The target was a UPF0033 domain-containing protein from unclassified Euryarchaeota.

Target sequence: MSKVRRVDVLGFYCPVPVHEARRALNEMKEGEILEVISDDPETLHDIPALVARLNITLESVTENAGEFTFRLKNSEGKK

Starting nanobody, numbered sequentially along the chain: QVQLVESGGGSVQAGGSLRLSCAASGSNFDIFMQGWYRQAPGKQRELVAAIFLGDITIYADFVKGRFTISRDNAKNTVYLQMNSLKPEDTAVYYCKALGLEEEEDDDLNPYWGQGTQVTVSS

All structures were predicted, and every binding outcome was computed from them rather than measured.

The p.Phe52Tyr+p.Ile58Val mutant looked like a better binder than the starting design in the prediction. In CDR2, Tyr52 kept the ring's packing against target Pro48, Leu58 and Val61 and added a hydrogen bond to the target Leu44 backbone. The shorter Val58 retained target Val61 and Thr62 but gave up Glu63 and Phe68. The new hydroxyl plausibly anchored an already well-placed ring, although neither mutation was tested alone. This mutant became the running best.

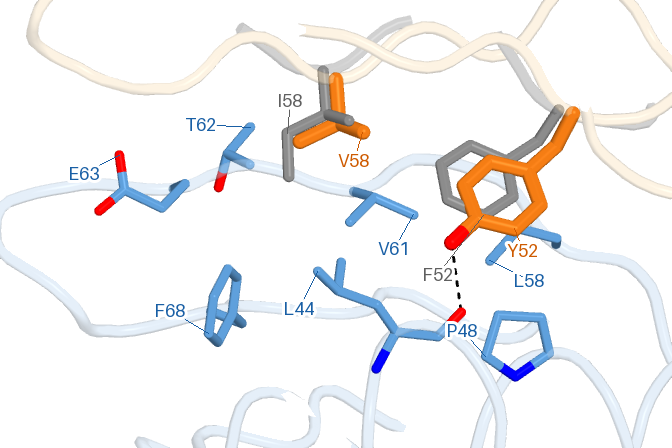
The p.Phe52Tyr+p.Ile58Val sites, with old side chains in gray, new ones in orange and target residues, including Leu44, Pro48, Val61 and Thr62, in blue. Throughout, dashed lines are the polar contacts of just the one model drawn; the text goes by what most predictions agree on, which may be fewer bonds.

The p.Tyr52Ser+p.Asp106Phe mutant seemed, as modelled, to bind far less strongly than the running best. It could not be placed reliably on the target. Serine probably left the tyrosine's space unfilled, while phenylalanine removed a negative charge beside target Arg53.

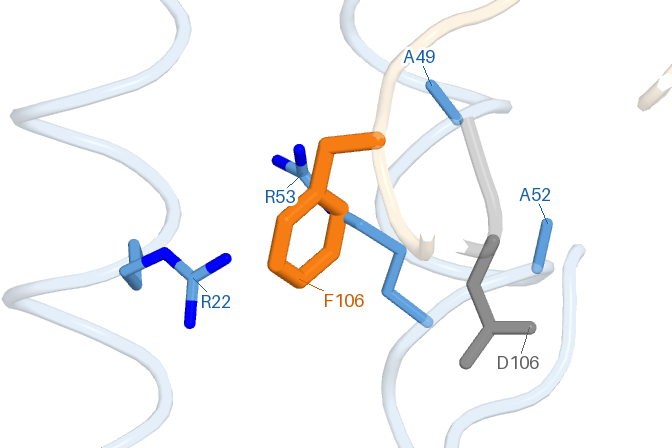
Binder p.Asp106Phe, overlaid on the earlier pose, near target Arg22, Ala49, Ala52 and Arg53.

Mutant p.Tyr52Gly+p.Tyr59His was predicted to be strongly affinity-lowering. No dependable binding geometry emerged. Binder Tyr59 had only grazed target Glu63, so loss of the Tyr52 ring and hydroxyl was the likelier cause.

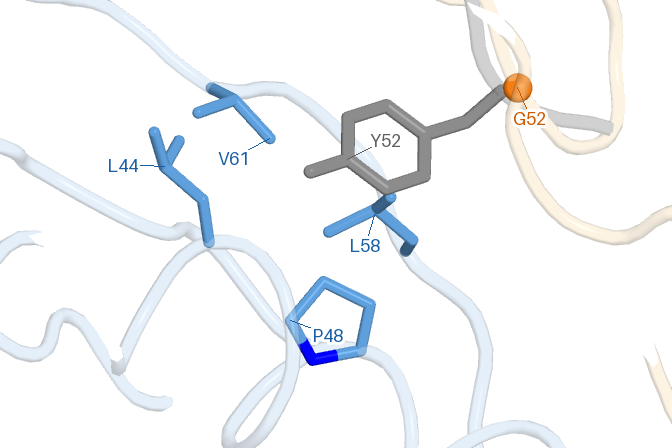
Binder p.Tyr52Gly, overlaid on the earlier pose, with target Leu44, Pro48, Leu58 and Val61.

Judged against the running best, the predicted hold of p.Phe32Leu+p.Thr57Lys was far looser. In CDR1, Phe32 had covered Pro48, Val51 and Ala52 on the target helix, whereas Leu32 reached only Pro48, suggesting that this surface suited a broad ring. Lys57, like the threonine, merely brushed target Val61. Binder Leu108 also lost its backbone hydrogen bond to target His45 and its contact with Ala52.

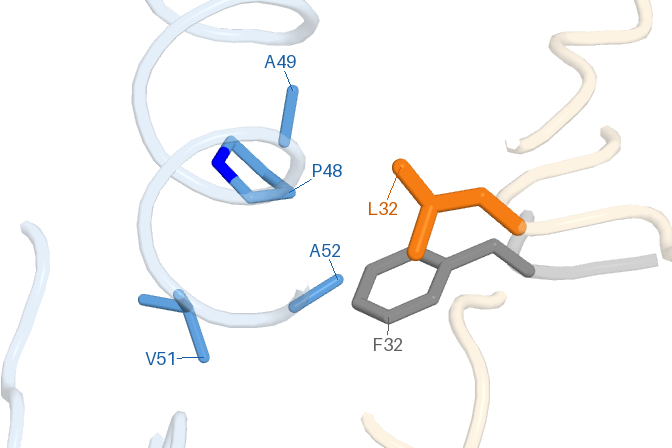
Binder p.Phe32Leu beside target Pro48, Ala49, Val51 and Ala52.

Relative to the running best, p.Tyr52Val+p.Leu108Phe conferred greatly diminished predicted binding. The complex was too uncertain for contacts to be assigned. Valine lacked the tyrosine's reach and hydroxyl, and phenylalanine may have crowded target Ala49 and Ala52, where Leu108 of CDR3 had rested.

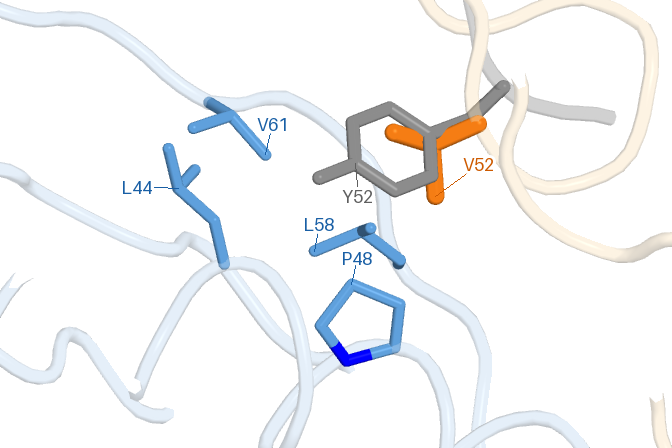
Binder p.Tyr52Val with target Leu44, Pro48, Leu58 and Val61.

The p.Ile56Met+p.Val58Leu mutant lost heavily on predicted binding. Binder Ile56 and Val58 had lain along the target strand from Leu58 to Thr62, and the mutant had no reliable pose. Compact, beta-branched side chains may have fitted this strand better than longer ones.

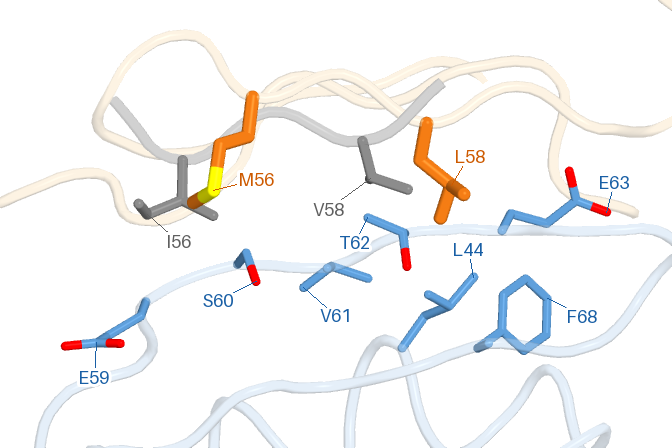
Binder p.Ile56Met+p.Val58Leu along target Glu59, Ser60, Val61 and Thr62.

The p.Tyr52Ile+p.Thr57Ile mutant looked like a far worse binder than the running best in the model. Its placement was unresolved. Because binder Thr57 had made little contact, the result suggested that hydrophobicity alone could not replace Tyr52, although an effect of Ile57 remained possible.

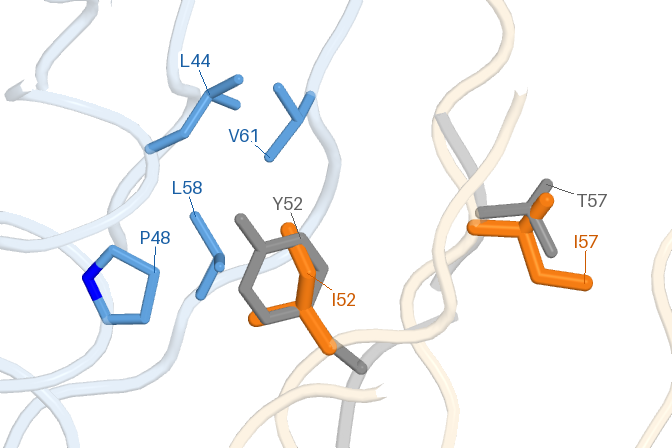
Binder p.Tyr52Ile+p.Thr57Ile near target Leu44, Pro48, Leu58 and Val61.

The p.Ile56Thr+p.Asp105Glu mutant appeared in the calculation to bind much less strongly than the running best. Thr56 gained a hydrogen bond to the target Leu58 backbone but lost the isoleucine's packing against Glu59. Glu105 skimmed target Arg53, where the aspartate had made no steady contact, and binder Asp106 stopped packing on that arginine. The new bond apparently did not repay the lost packing.

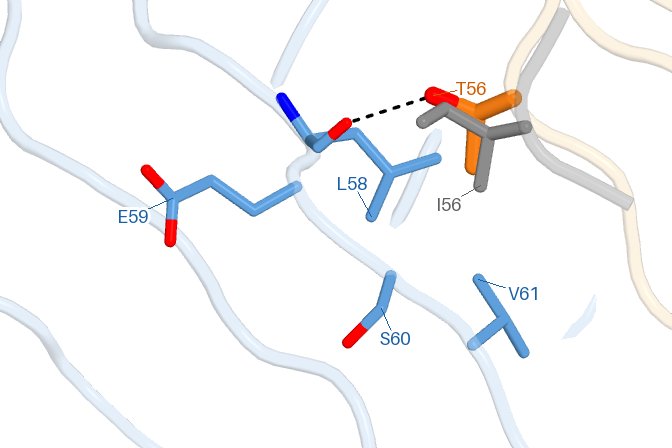
Binder p.Ile56Thr against target Leu58, Glu59, Ser60 and Val61.

Mutant p.Leu98Ser+p.Leu108Gly was predicted to be affinity-enhancing. In CDR3, Ser98 replaced nonpolar contact with target His45 by a hydrogen bond. Gly108 kept the backbone hydrogen bond to that histidine while vacating target Ala49 and Ala52. Binder Phe32 gained target Ala49 and left Val51, and binder Leu100 settled against target Ala52 and Arg53. Packing by binder Asp61 on target Asn64 and binder Asp106 on target Arg53 disappeared. Smaller side chains may have let the loop reseat around the helix and given the histidine a polar partner, but their contributions were not separated. Both mutations joined the running best.

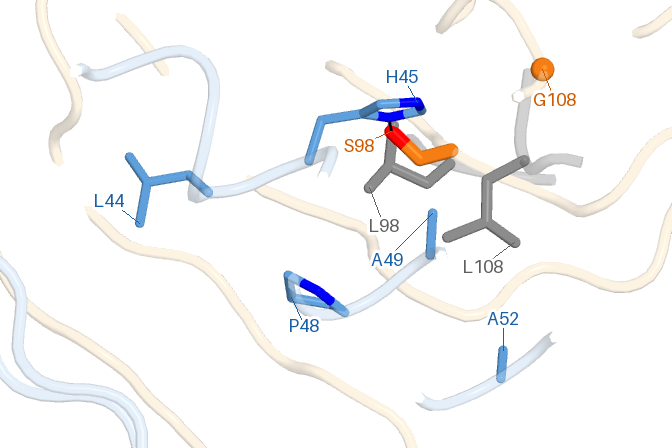
Binder p.Leu98Ser+p.Leu108Gly around target His45, Pro48, Ala49 and Ala52.

Against this new running best, the computed hold of p.Tyr52Arg+p.Asp107Leu was far looser. No trustworthy complex was obtained. Arginine brought charge to a largely nonpolar site, and leucine could not form the salt bridge that binder Asp107 had made with target Arg53. Either could have been responsible.

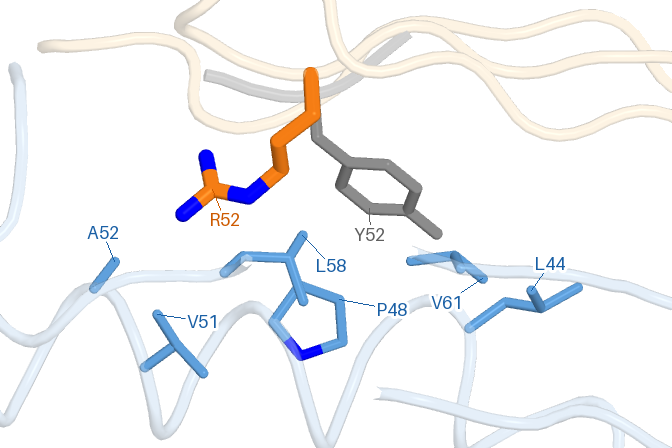
Binder p.Tyr52Arg, overlaid on the earlier pose, among target Leu44, Pro48, Leu58 and Val61.

The p.Tyr52Gly+p.Gly108Lys pair conferred sharply diminished binding in the prediction. As with the previous Gly52 mutant, the pose was uncertain. Besides the missing ring, lysine added bulk where the binder backbone had approached target His45.

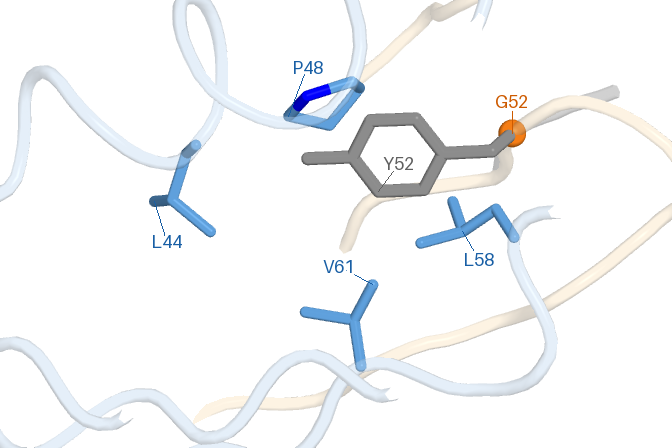
Binder p.Tyr52Gly, superimposed on the earlier pose, facing target Leu44, Pro48, Leu58 and Val61.

On predicted binding, p.Phe32Arg+p.Gly108Asp lost by a wide margin. Phe32 had spanned target His45, Pro48, Ala49 and Ala52, of which Arg32 kept only Ala52. Asp108 lost the backbone hydrogen bond to target His45, and binder Asp106 lost one to target Arg53. Charged side chains seemed poorly suited to these close approaches to the helix.

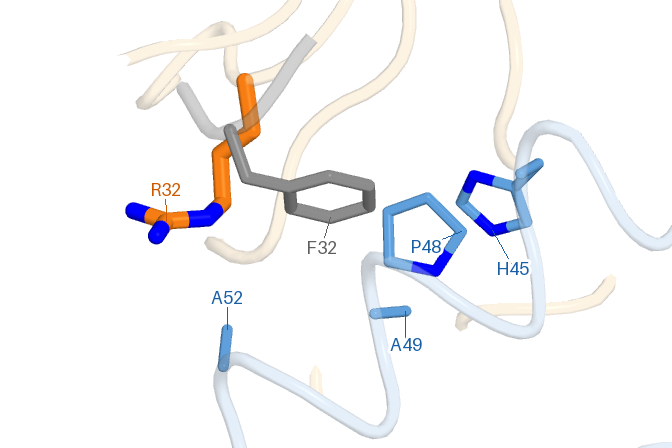
Binder p.Phe32Arg beside target His45, Pro48, Ala49 and Ala52.

The modelled p.Tyr52Glu+p.Ile56Pro mutant looked like a much worse binder than the running best. Its contacts could not be read with confidence. Glutamate probably suited the nonpolar tyrosine site poorly, and proline may have distorted CDR2 beside the target strand.

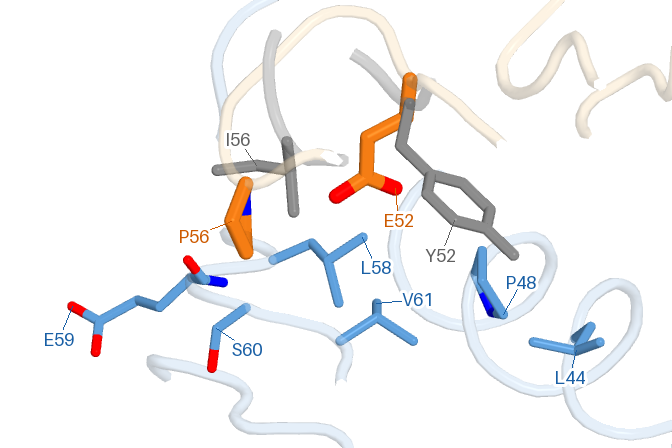
Binder p.Tyr52Glu+p.Ile56Pro, overlaid on the earlier pose, with target Leu44, Pro48 and Leu58 through Val61.

The p.Ser98Thr+p.Asp106Glu mutant seemed, by prediction, to bind less strongly than the running best. Thr98 preserved the hydrogen bond to target His45, but Glu106 lost the backbone bond to target Arg53. Binder Met33 and Tyr52 gained packing on target Leu44, as did binder Asp61 on target Asn64. However, Tyr52 left target Val61, and binder Ile56 left target Glu59 and Ser60. These conservative CDR3 mutations may thus have shifted CDR2 off part of the strand.

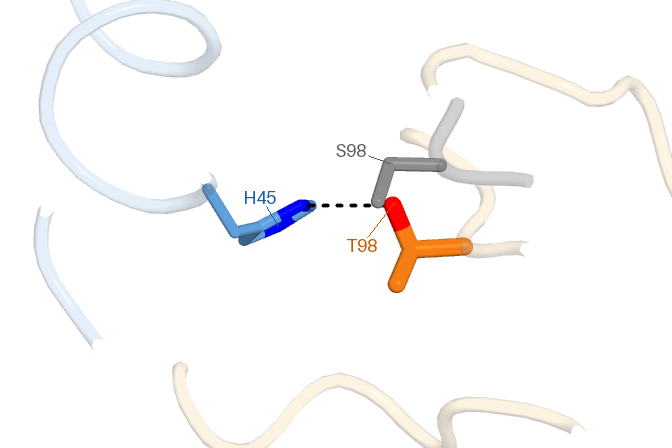
Binder p.Ser98Thr next to target His45.

Mutant p.Ile56Met+p.Tyr59Ile was computed to be strongly affinity-lowering. Met56 exchanged target Glu59 for Val61, while position 59 stayed marginal to target Glu63. Binder Phe32 lost target Ala52, although binder Tyr37 reached target Leu44 and binder Asp107 gained a backbone hydrogen bond to target His45. These contacts did not readily explain so large a decline.

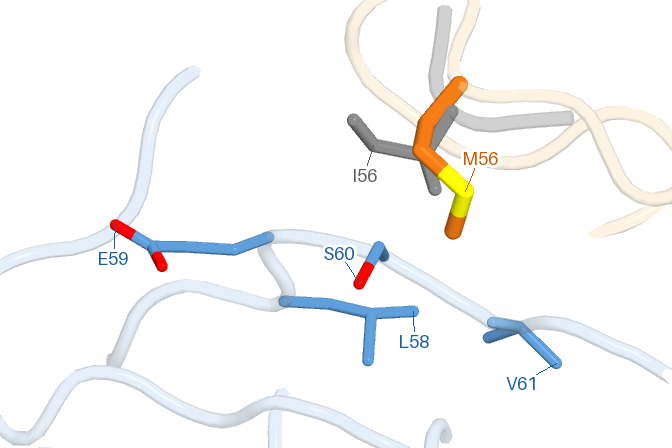
Binder p.Ile56Met along target Leu58, Glu59, Ser60 and Val61.

Judged against the running best, the predicted hold of p.Glu104Tyr+p.Asp106Ile was neither firmer nor looser. Glu104 had grazed target Arg53 and Asp106 had made a backbone hydrogen bond to it, whereas neither replacement touched the target steadily. Those interactions therefore appeared dispensable. The mutations were not carried forward.

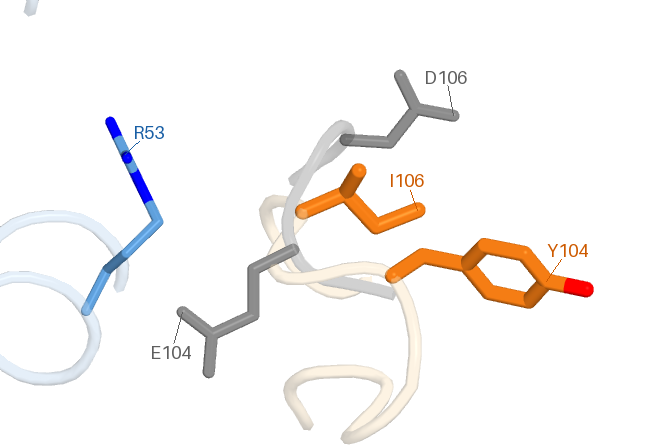
Binder p.Glu104Tyr+p.Asp106Ile near target Arg53.

The p.Ile56Val+p.Asp105Gly pair conferred essentially no change in predicted binding. Valine, nonpolar and beta-branched like isoleucine, kept the packing on target Leu58, Glu59 and Ser60. Gly105 gave up only a glancing contact with target Arg53. The running best was retained.

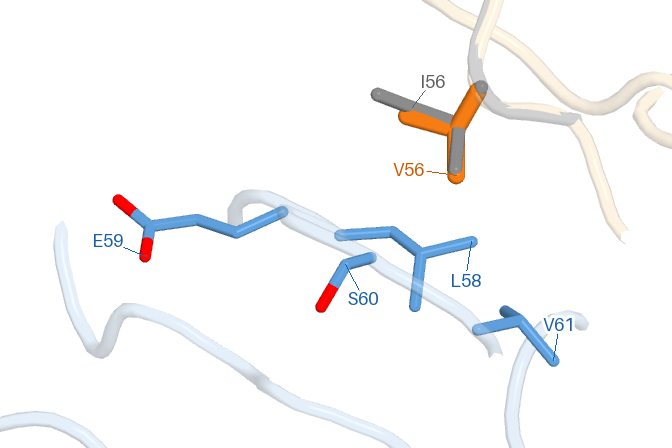
Binder p.Ile56Val against target Leu58, Glu59, Ser60 and Val61.

The p.Tyr52Asp+p.Pro110Ile mutant came out far behind on computed binding. No convincing pose was found. Aspartate was short and charged for the tyrosine site, and replacing binder Pro110, which had scarcely met target His45, may also have altered the shape of CDR3.

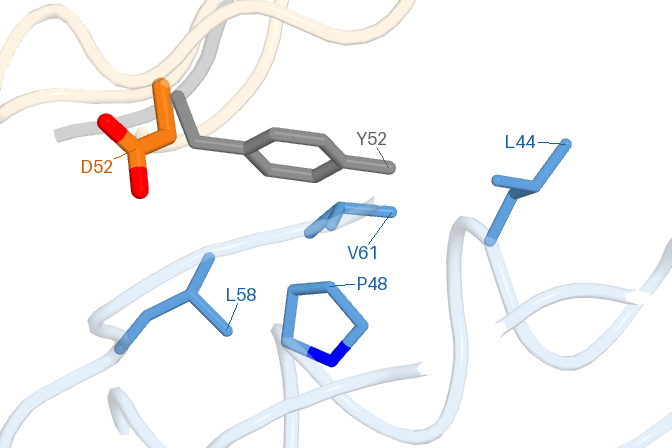
Binder p.Tyr52Asp, overlaid on the earlier pose, with target Leu44, Pro48, Leu58 and Val61.

The p.Tyr52Trp+p.Gly108Ala mutant looked like a far worse binder than the running best in the prediction. Trp52 preserved the tyrosine's packing and its hydrogen bond to the target Leu44 backbone, and also packed on Leu44. Ala108, however, lost the backbone bond to target His45, and binder Asp106 lost its bond to target Arg53. This pointed toward position 108, but leucine had supported the His45 bond in an earlier background, so size alone was not a sufficient explanation. A cost from the larger Trp52 could not be excluded.

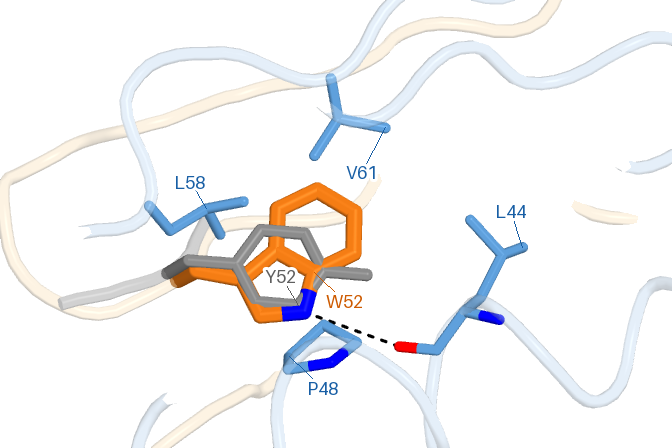
Binder p.Tyr52Trp among target Leu44, Pro48, Leu58 and Val61.

The best design overall was p.Phe52Tyr+p.Ile58Val+p.Leu98Ser+p.Leu108Gly. It had a confidently modelled interface and was predicted to bind far better than the starting nanobody.

Final sequence: QVQLVESGGGSVQAGGSLRLSCAASGSNFDIFMQGWYRQAPGKQRELVAAIYLGDITVYADFVKGRFTISRDNAKNTVYLQMNSLKPEDTAVYYCKASGLEEEEDDDGNPYWGQGTQVTVSS

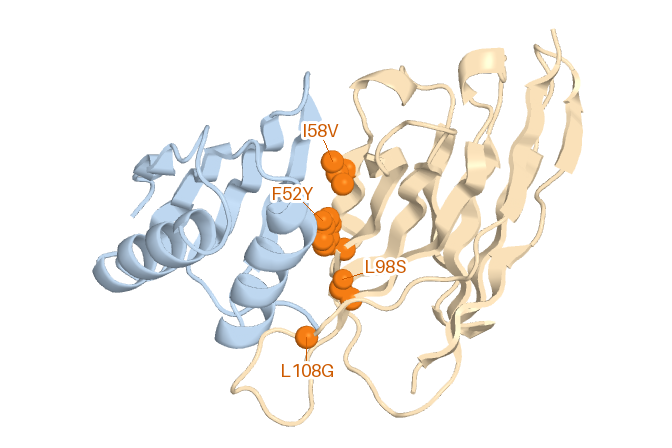
The final complex, with the target in pale blue, the binder in pale orange and side chains differing from the start as orange spheres.

Taken together, the predictions favored a binder that covered both the target helix and the neighboring strand, although pairing of the mutations left each positional preference an inference. At binder position 52 they favored tyrosine, which combined packing on target Pro48, Leu58 and Val61 with a hydrogen bond to the Leu44 backbone. They also favored an aromatic Phe32 across the helix and compact, nonpolar, beta-branched residues along the strand, namely isoleucine or valine at 56 and valine at 58. In the binder framework, Leu47 lay against target Leu44 and Asp61 made a backbone hydrogen bond to target Glu63.

In CDR3, the preferred arrangement had small residues, Ser98 and Gly108, hydrogen-bonding to target His45, with binder Leu100 on target Ala52 and Arg53 and binder Asp107 pairing with that arginine's charge. Binder positions 104 to 106 tolerated some substitutions without predicted gain. The predictions argued against small, aliphatic or charged residues at 52, leucine or arginine at 32, methionine, threonine or proline at 56, and changes that cost position 108 its backbone bond to target His45.